The target is a DUF4259 domain-containing protein from Clostridiaceae.

Target sequence: MGIWGIDIFEDDLALDIKDMFEELVESGESIESAVSIVLEDFEESLEDFDEGATVVLALCELAAEKGNITEDLKSELSRLSSNNEYWNYLREESEALYEARRGLLNKLIKRI

Starting binder sequence: QHVELSPEFYRAAERKRDEFRAFLEVVFTAKANREVARARSPRERERIRAKYRRRIVRHTEEFYLRLIRRERRDAKVALRRRRAAQ

A model of the two together, with the target as the first chain:
Amino acid sequence: MGIWGIDIFEDDLALDIKDMFEELVESGESIESAVSIVLEDFEESLEDFDEGATVVLALCELAAEKGNITEDLKSELSRLSSNNEYWNYLREESEALYEARRGLLNKLIKRI
Amino acid sequence: QHVELSPEFYRAAERKRDEFRAFLEVVFTAKANREVARARSPRERERIRAKYRRRIVRHTEEFYLRLIRRERRDAKVALRRRRAAQ
């Protein structure tokens, strides 16, 4: 059963992304390479209207913790920022979740 | 690349989906009843119940699709690792 919470990593998908990303980095992959591999392996989720936001936000936060948000992620983050349908949907589901994810997006955008 | 999943997986995923729906029905009925108790009109009560009915359907579908996407991803990763080891 999936966990639906306010924090980005209170979600089974985001934790799967974290596990894969951290494993790749620990094994010696560059941040750029690890991001590319995760985006490829999670492409079906990335293309989903709802899960795609989780993929982008979780992976951006992980990459930022390691020092930088890659060019691939900057592009995905910009697309997410402009996806008004997603943000309207999210606000209707939960104002609290909307505020948390919008705040995280704004923090991440300032770093690029 | 599309990976085909077994009929056994789909049967199991459908059982998990149905169990999850039953759980959501319990949880969201309780939440709906609490909000309805504070509603000020019949229209507000109906709006609240419709909201939770939509959430049950939507979350059930999301749960099912997440199971399928995760299984396809795992299969794709395993195949790639096998090919790289050859």

All structures here are computed, so read every effect on binding as a prediction rather than a measurement.

## Candidate 1

What happens when the starting binder takes Arg55Leu/Leu79Arg, both in its second helix?

It is predicted to bind far worse. Binder Arg55 only grazes target Glu92 and Glu93, and binder Leu79 has no lasting contact, yet the candidate cannot be placed reliably on the target. Losing a positive charge near two glutamates may matter, but such slight contacts do not explain so large a drop.

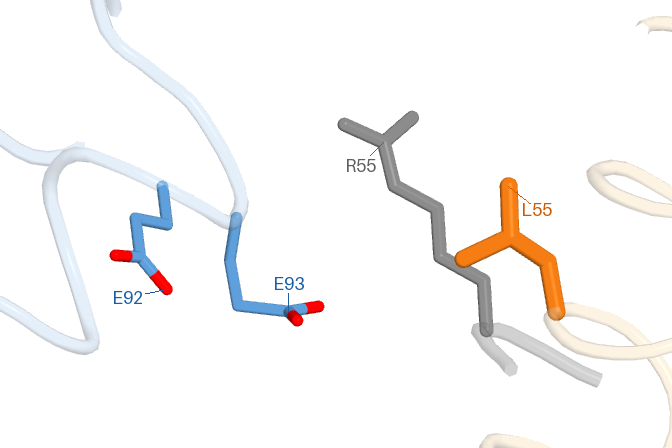
Binder change Arg55Leu beside target Glu92 and Glu93, with the old side chain gray, the new one orange and target residues blue. The close-ups each come from a single predicted structure, whose polar contacts are dashed; only those that persist from model to model count as bonds in the text.

## Candidate 2

How does the starting binder fare with Lys31Met/Ala39Thr, in the first helix and a loop respectively?

This candidate scores above the start and becomes the running best. Neither position holds a steady contact with the target before or after, so the contacts leave the gain unexplained.

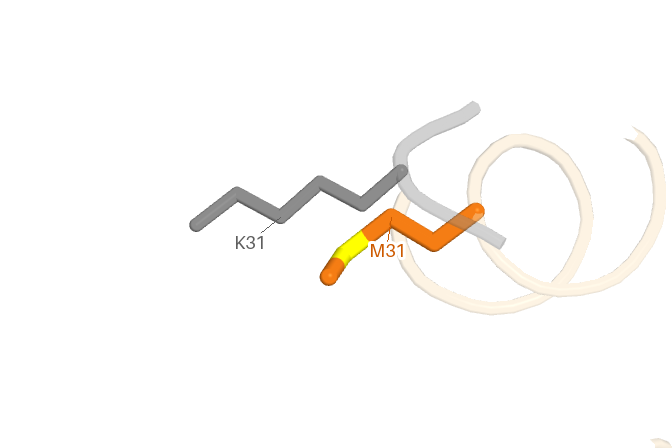
Binder change Lys31Met, with no target residue near enough to draw.

## Candidate 3

What does Glu62Arg/Arg70Gln do in the binder's second helix?

The modelled interface deteriorates sharply, and the pair is dropped. Replacing binder Glu62 removes a negative charge close to target Asp50, which looks helpful, but neutral glutamine cannot keep binder Arg70's salt bridge to target Asp16. No dependable binding arrangement emerges. The lost bridge or the bulk of the new arginine could be responsible.

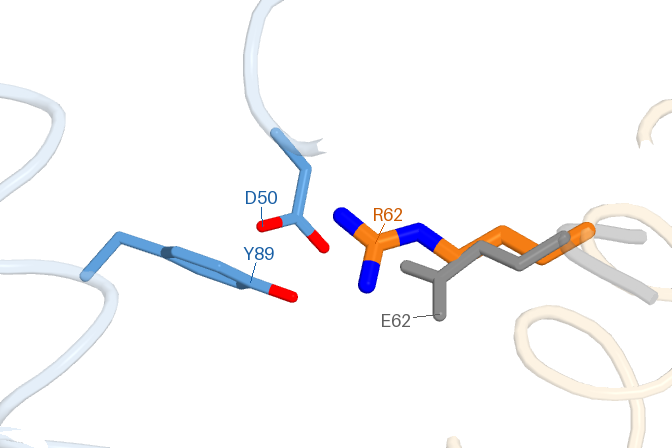
Binder change Glu62Arg, overlaid on the earlier pose near target Asp50 and Tyr89.

## Candidate 4

How does the binder respond to Arg66Lys/Arg80Lys, two exchanges of one positive residue for another?

It is expected to be a much weaker binder, and neither change is kept. In the second helix, binder Arg66 forms salt bridges with target Asp11 and Glu51 and rests against Leu13, while binder Arg80 pairs with target Asp41. With both lysines, the binder's placement becomes uncertain. Lysine lacks arginine's broad, flat hydrogen-bonding group, which may matter at one or both sites.

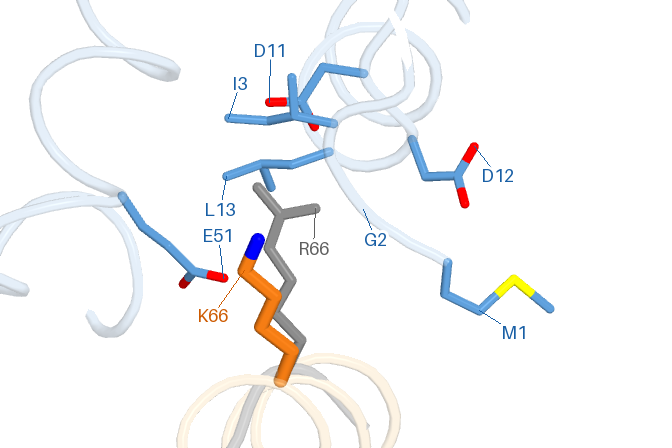
Binder change Arg66Lys, overlaid on the earlier pose near target Asp11, Leu13 and Glu51.

## Candidate 5

What follows from Arg55Val/Arg73Lys, again in the second helix?

The pair is strongly disfavored by the calculation, which finds no convincing way to seat it. In the running best, binder Arg55 merely brushes target Glu92, whereas binder Arg73 bridges to target Asp16 and lies against Asp41 and Phe42. Shorter lysine may be unable to do both jobs, although valine, a poor helix former, could also contribute.

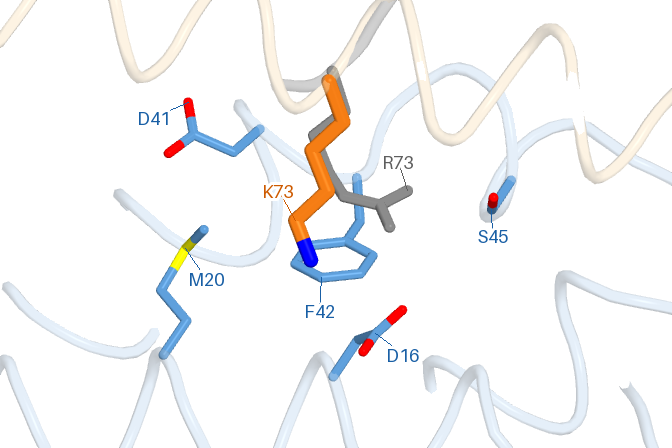
Binder change Arg73Lys, overlaid on the earlier pose near target Asp16, Asp41 and Phe42.

## Candidate 6

What is the effect of Glu25Lys/Glu62Gln, which replaces a glutamate in each binder helix?

The modelled interface improves, and both changes join the running best. Binder Glu62 sits near the like charge of target Asp50; neutral Gln62 avoids that repulsion and hydrogen-bonds to target Asp48. Binder position 25 has no steady contact either way, but lysine there makes the binder more positive toward an acidic target. Either change may help.

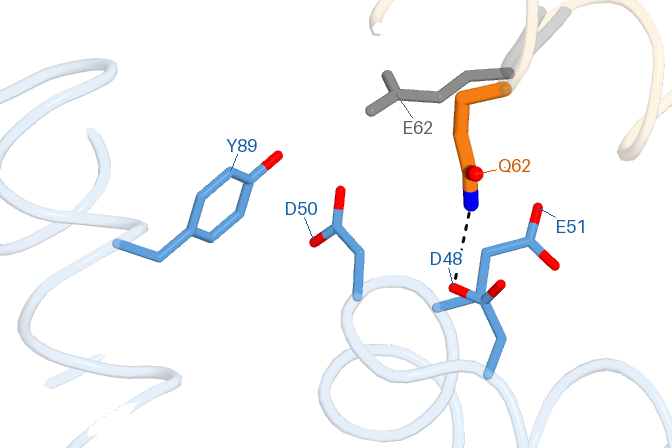
Binder change Glu62Gln among target Asp48, Asp50, Glu51 and Tyr89.

## Candidate 7

Where does Arg58Leu/Arg70Lys/Arg73Gln/Arg81Gly, spread along the second helix, leave the binder?

It scores far below the running best and is set aside. All four arginines make salt bridges: binder Arg58 to target Glu93, binder Arg70 and Arg73 to target Asp16, and binder Arg81 to target Glu23. Only position 70 stays positive, and the candidate has no well-defined position on the target. Removing several charge pairs at once is the likely cause.

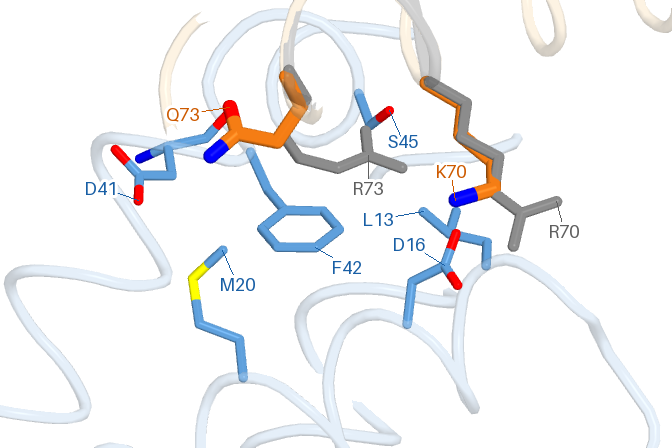
Binder changes Arg73Gln and Arg70Lys, overlaid on the earlier pose near target Asp16, Asp41 and Phe42.

## Candidate 8

How does Arg55Gln/Arg69His/Arg72Lys/Lys76Arg, in the same helix, compare?

It is predicted to bind much worse, so the running best stands. Beforehand, binder Arg55 pairs with target Glu93, binder Arg69 with target Asp48 and Glu51, and binder Arg72 with target Glu44; binder Lys76 only skims target Glu40 and Asp41. Afterward, the complex is too uncertain to assign contacts. Glutamine and mostly neutral histidine are probably poor substitutes beside these carboxylates, though no change is tested alone.

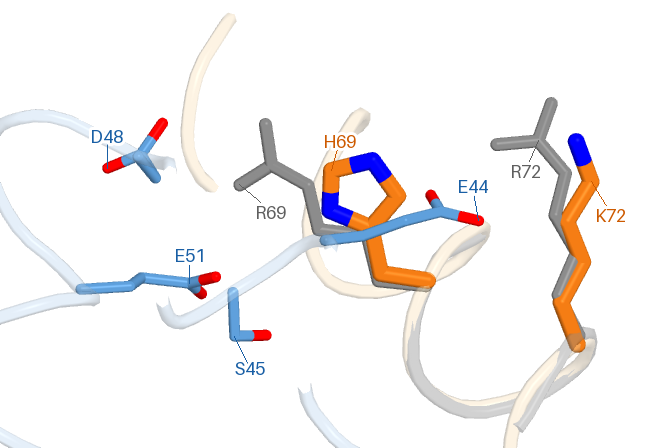
Binder changes Arg69His and Arg72Lys, overlaid on the earlier pose near target Glu44, Asp48 and Glu51.

## Candidate 9

What comes of Val3Ile/Arg54Ala/Val57Pro/Arg66Lys, one change in a binder loop and three in the second helix?

This is expected to be a stronger binder, and all four changes carry forward. Binder positions 3, 54 and 57 make no steady contact before or after. Binder Lys66 still leans on target Glu51 but gives up the arginine's salt bridges. Meanwhile, binder Arg73 gains a hydrogen bond to target Ser45, and binder Val77 and Arg80 settle against target Met20 and Ile37, respectively.

Proline can bend a helix, so a small repositioning might explain the new contacts. Since Lys66 is tolerated here, Arg80Lys becomes the likelier problem in candidate 4, though the surrounding sequence differs.

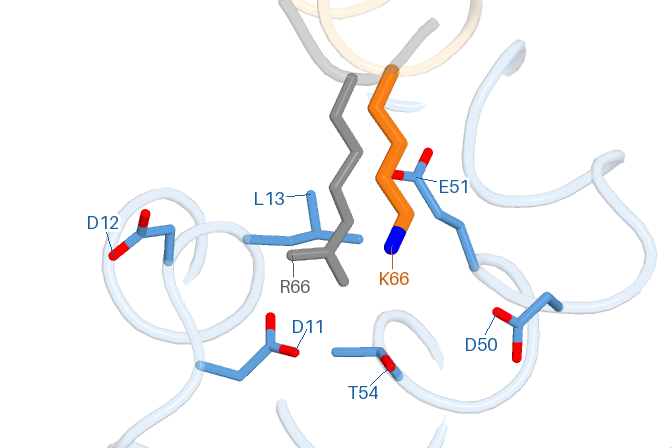
Binder change Arg66Lys near target Asp11, Leu13 and Glu51.

## Candidate 10

What happens with Arg58Leu/Lys66Arg/Arg69Lys/Arg73Gln, all in the second helix?

The calculation heavily disfavors it, and it is discarded. The changes disturb binder Arg58's bridge to target Glu93, binder Arg69's bridges to target Asp48 and Glu51, and binder Arg73's contacts with target Asp16, Asp41, Phe42 and Ser45. No trustworthy placement remains. Restoring arginine at binder position 66, beside target Glu51, apparently cannot compensate.

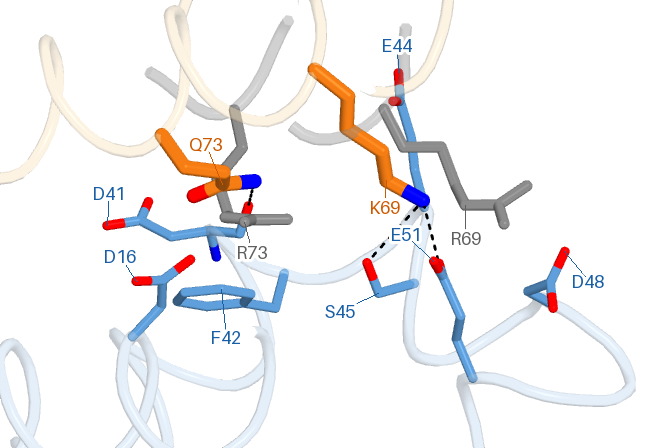
Binder changes Arg69Lys and Arg73Gln near target Asp16, Phe42, Asp48 and Glu51.

## Candidate 11

How does the binder take the closely spaced changes Lys66Arg/Arg69Asn/Arg70Lys/Arg72Gly?

The modelled interface deteriorates greatly, leaving the running best in place. Asparagine and glycine cannot reproduce the salt bridges from binder Arg69 and Arg72 to target Asp48, Glu51 and Glu44, and binder Lys70 may reach target Asp16 less well. The candidate finds no clear orientation, plausibly because of these losses; glycine may also loosen the helix.

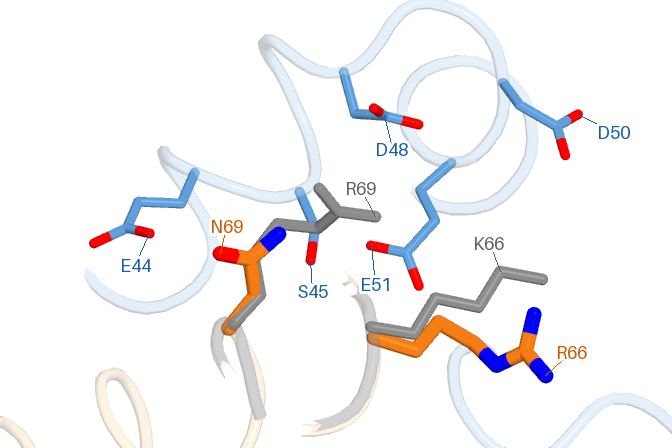
Binder changes Arg69Asn and Lys66Arg, overlaid on the earlier pose near target Glu44, Asp48 and Glu51.

## Candidate 12

What does Leu24Ala/Leu65Gln, replacing a leucine in each binder helix, bring?

The candidate is predicted to bind better and becomes the running best. Neither the leucines nor their replacements touch the target consistently, so the contacts offer no explanation.

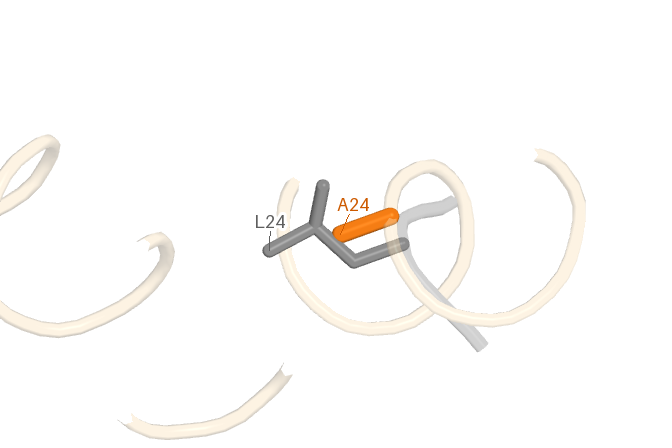
Binder change Leu24Ala, with no target residue close enough to show.

## Candidate 13

How does Arg53Gln/Arg82Ala, which removes two charges from the second helix, turn out?

It scores about level with the running best and is not adopted. Neither binder position engages the target steadily, with or without arginine. This suggests that where an arginine sits matters more than total positive charge.

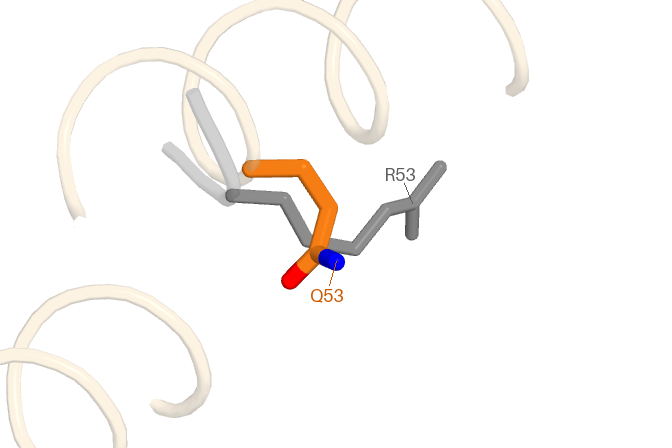
Binder change Arg53Gln, with no target residue within drawing range.

## Candidate 14

What about Phe23Trp/Ala32Gly in the binder's first helix?

Predicted binding is essentially unchanged, and the running best stays. One side chain grows and the other disappears, but neither position has a lasting target contact to lose, and neither gains one.

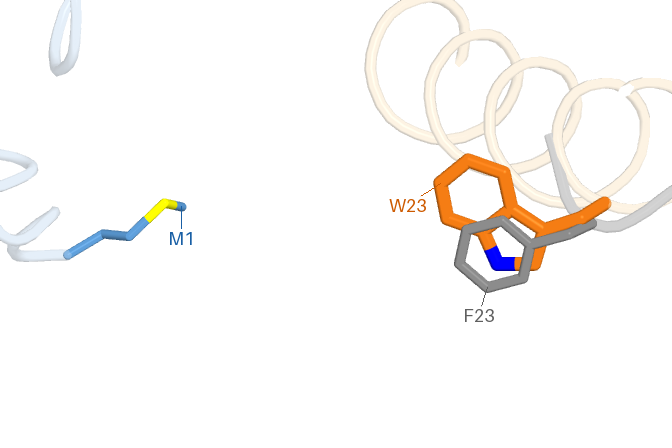
Binder change Phe23Trp near target Met1.

## Candidate 15

What results from Phe20Leu/Gln62Val, one change in each helix?

This is expected to be a far weaker binder, and it is not kept. In the running best, binder Gln62 now hydrogen-bonds to target Tyr89; valine's nonpolar side chain cannot, and it makes no steady contact. Binder Arg55 also loses its hold on target Glu92 and Glu93, although binder Arg80 gains packing against target Asp41. Binder position 20 has no regular partner either way, so Gln62Val is the likelier cause, but it is not isolated.

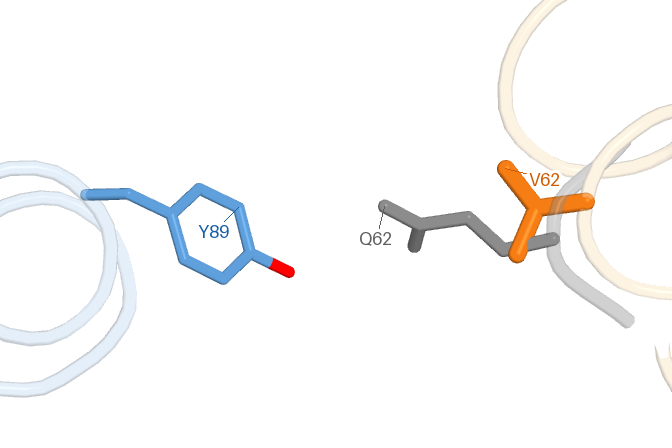
Binder change Gln62Val beside target Tyr89.

## Candidate 16

How does Phe23Trp/Arg49Tyr, in the first and second helices respectively, affect the binder?

The calculation rates it about the same as the running best, which is retained. Binder Trp23 rests against target Met1, a contact that Phe23 lacks in the running best, while binder position 49 remains unengaged. An extra contact need not bring a predicted gain.

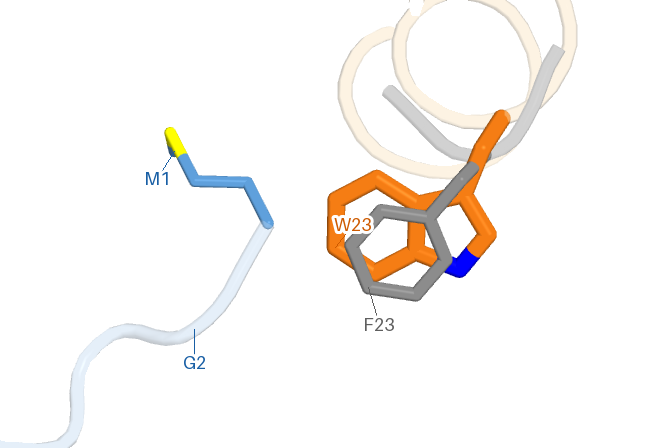
Binder change Phe23Trp near target Met1 and Gly2.

## What this target wants

The overall best is candidate 12, which also carries the changes from candidates 2, 6 and 9. It is predicted to bind far better than the start, with a confidently modelled interface.

Final binder sequence: QHIELSPEFYRAAERKRDEFRAFAKVVFTAMANREVARTRSPRERERIRAKYRARIPRHTEQFYQKLIRRERRDAKVALRRRRAAQ

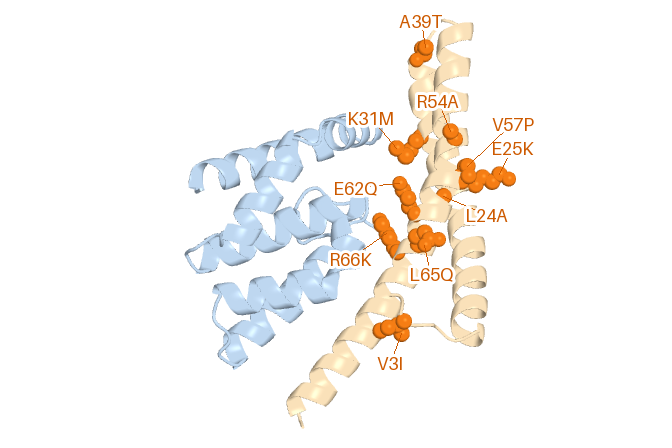
The whole final complex, with the target pale blue, the binder pale orange and side chains that differ from the start as orange spheres.

The predictions favor a helix that presents arginines to the target's acidic surface. Binder Arg55 and Arg58 pair with target Glu93, binder Arg69 with target Asp48 and Glu51, and binder Arg70 and Arg73 with target Asp16. Binder Arg72, Arg80 and Arg81 meet target Glu44, Asp41 and Glu23, respectively.

Among these charges, the favored design uses hydrogen bonds from binder His59, Gln62 and Lys76 to target Glu93, Tyr89 and the Glu40 backbone, respectively. Small, nonpolar binder Val77 sits against target Met20, and binder position 66 can hold lysine or arginine beside target Glu51.

The predictions argue for neutral, polar glutamine over glutamate or valine at binder position 62, and against replacing the other bridging arginines, even with lysine. Because every candidate combines changes, the evidence supports those arginines as a group more firmly than any one alone.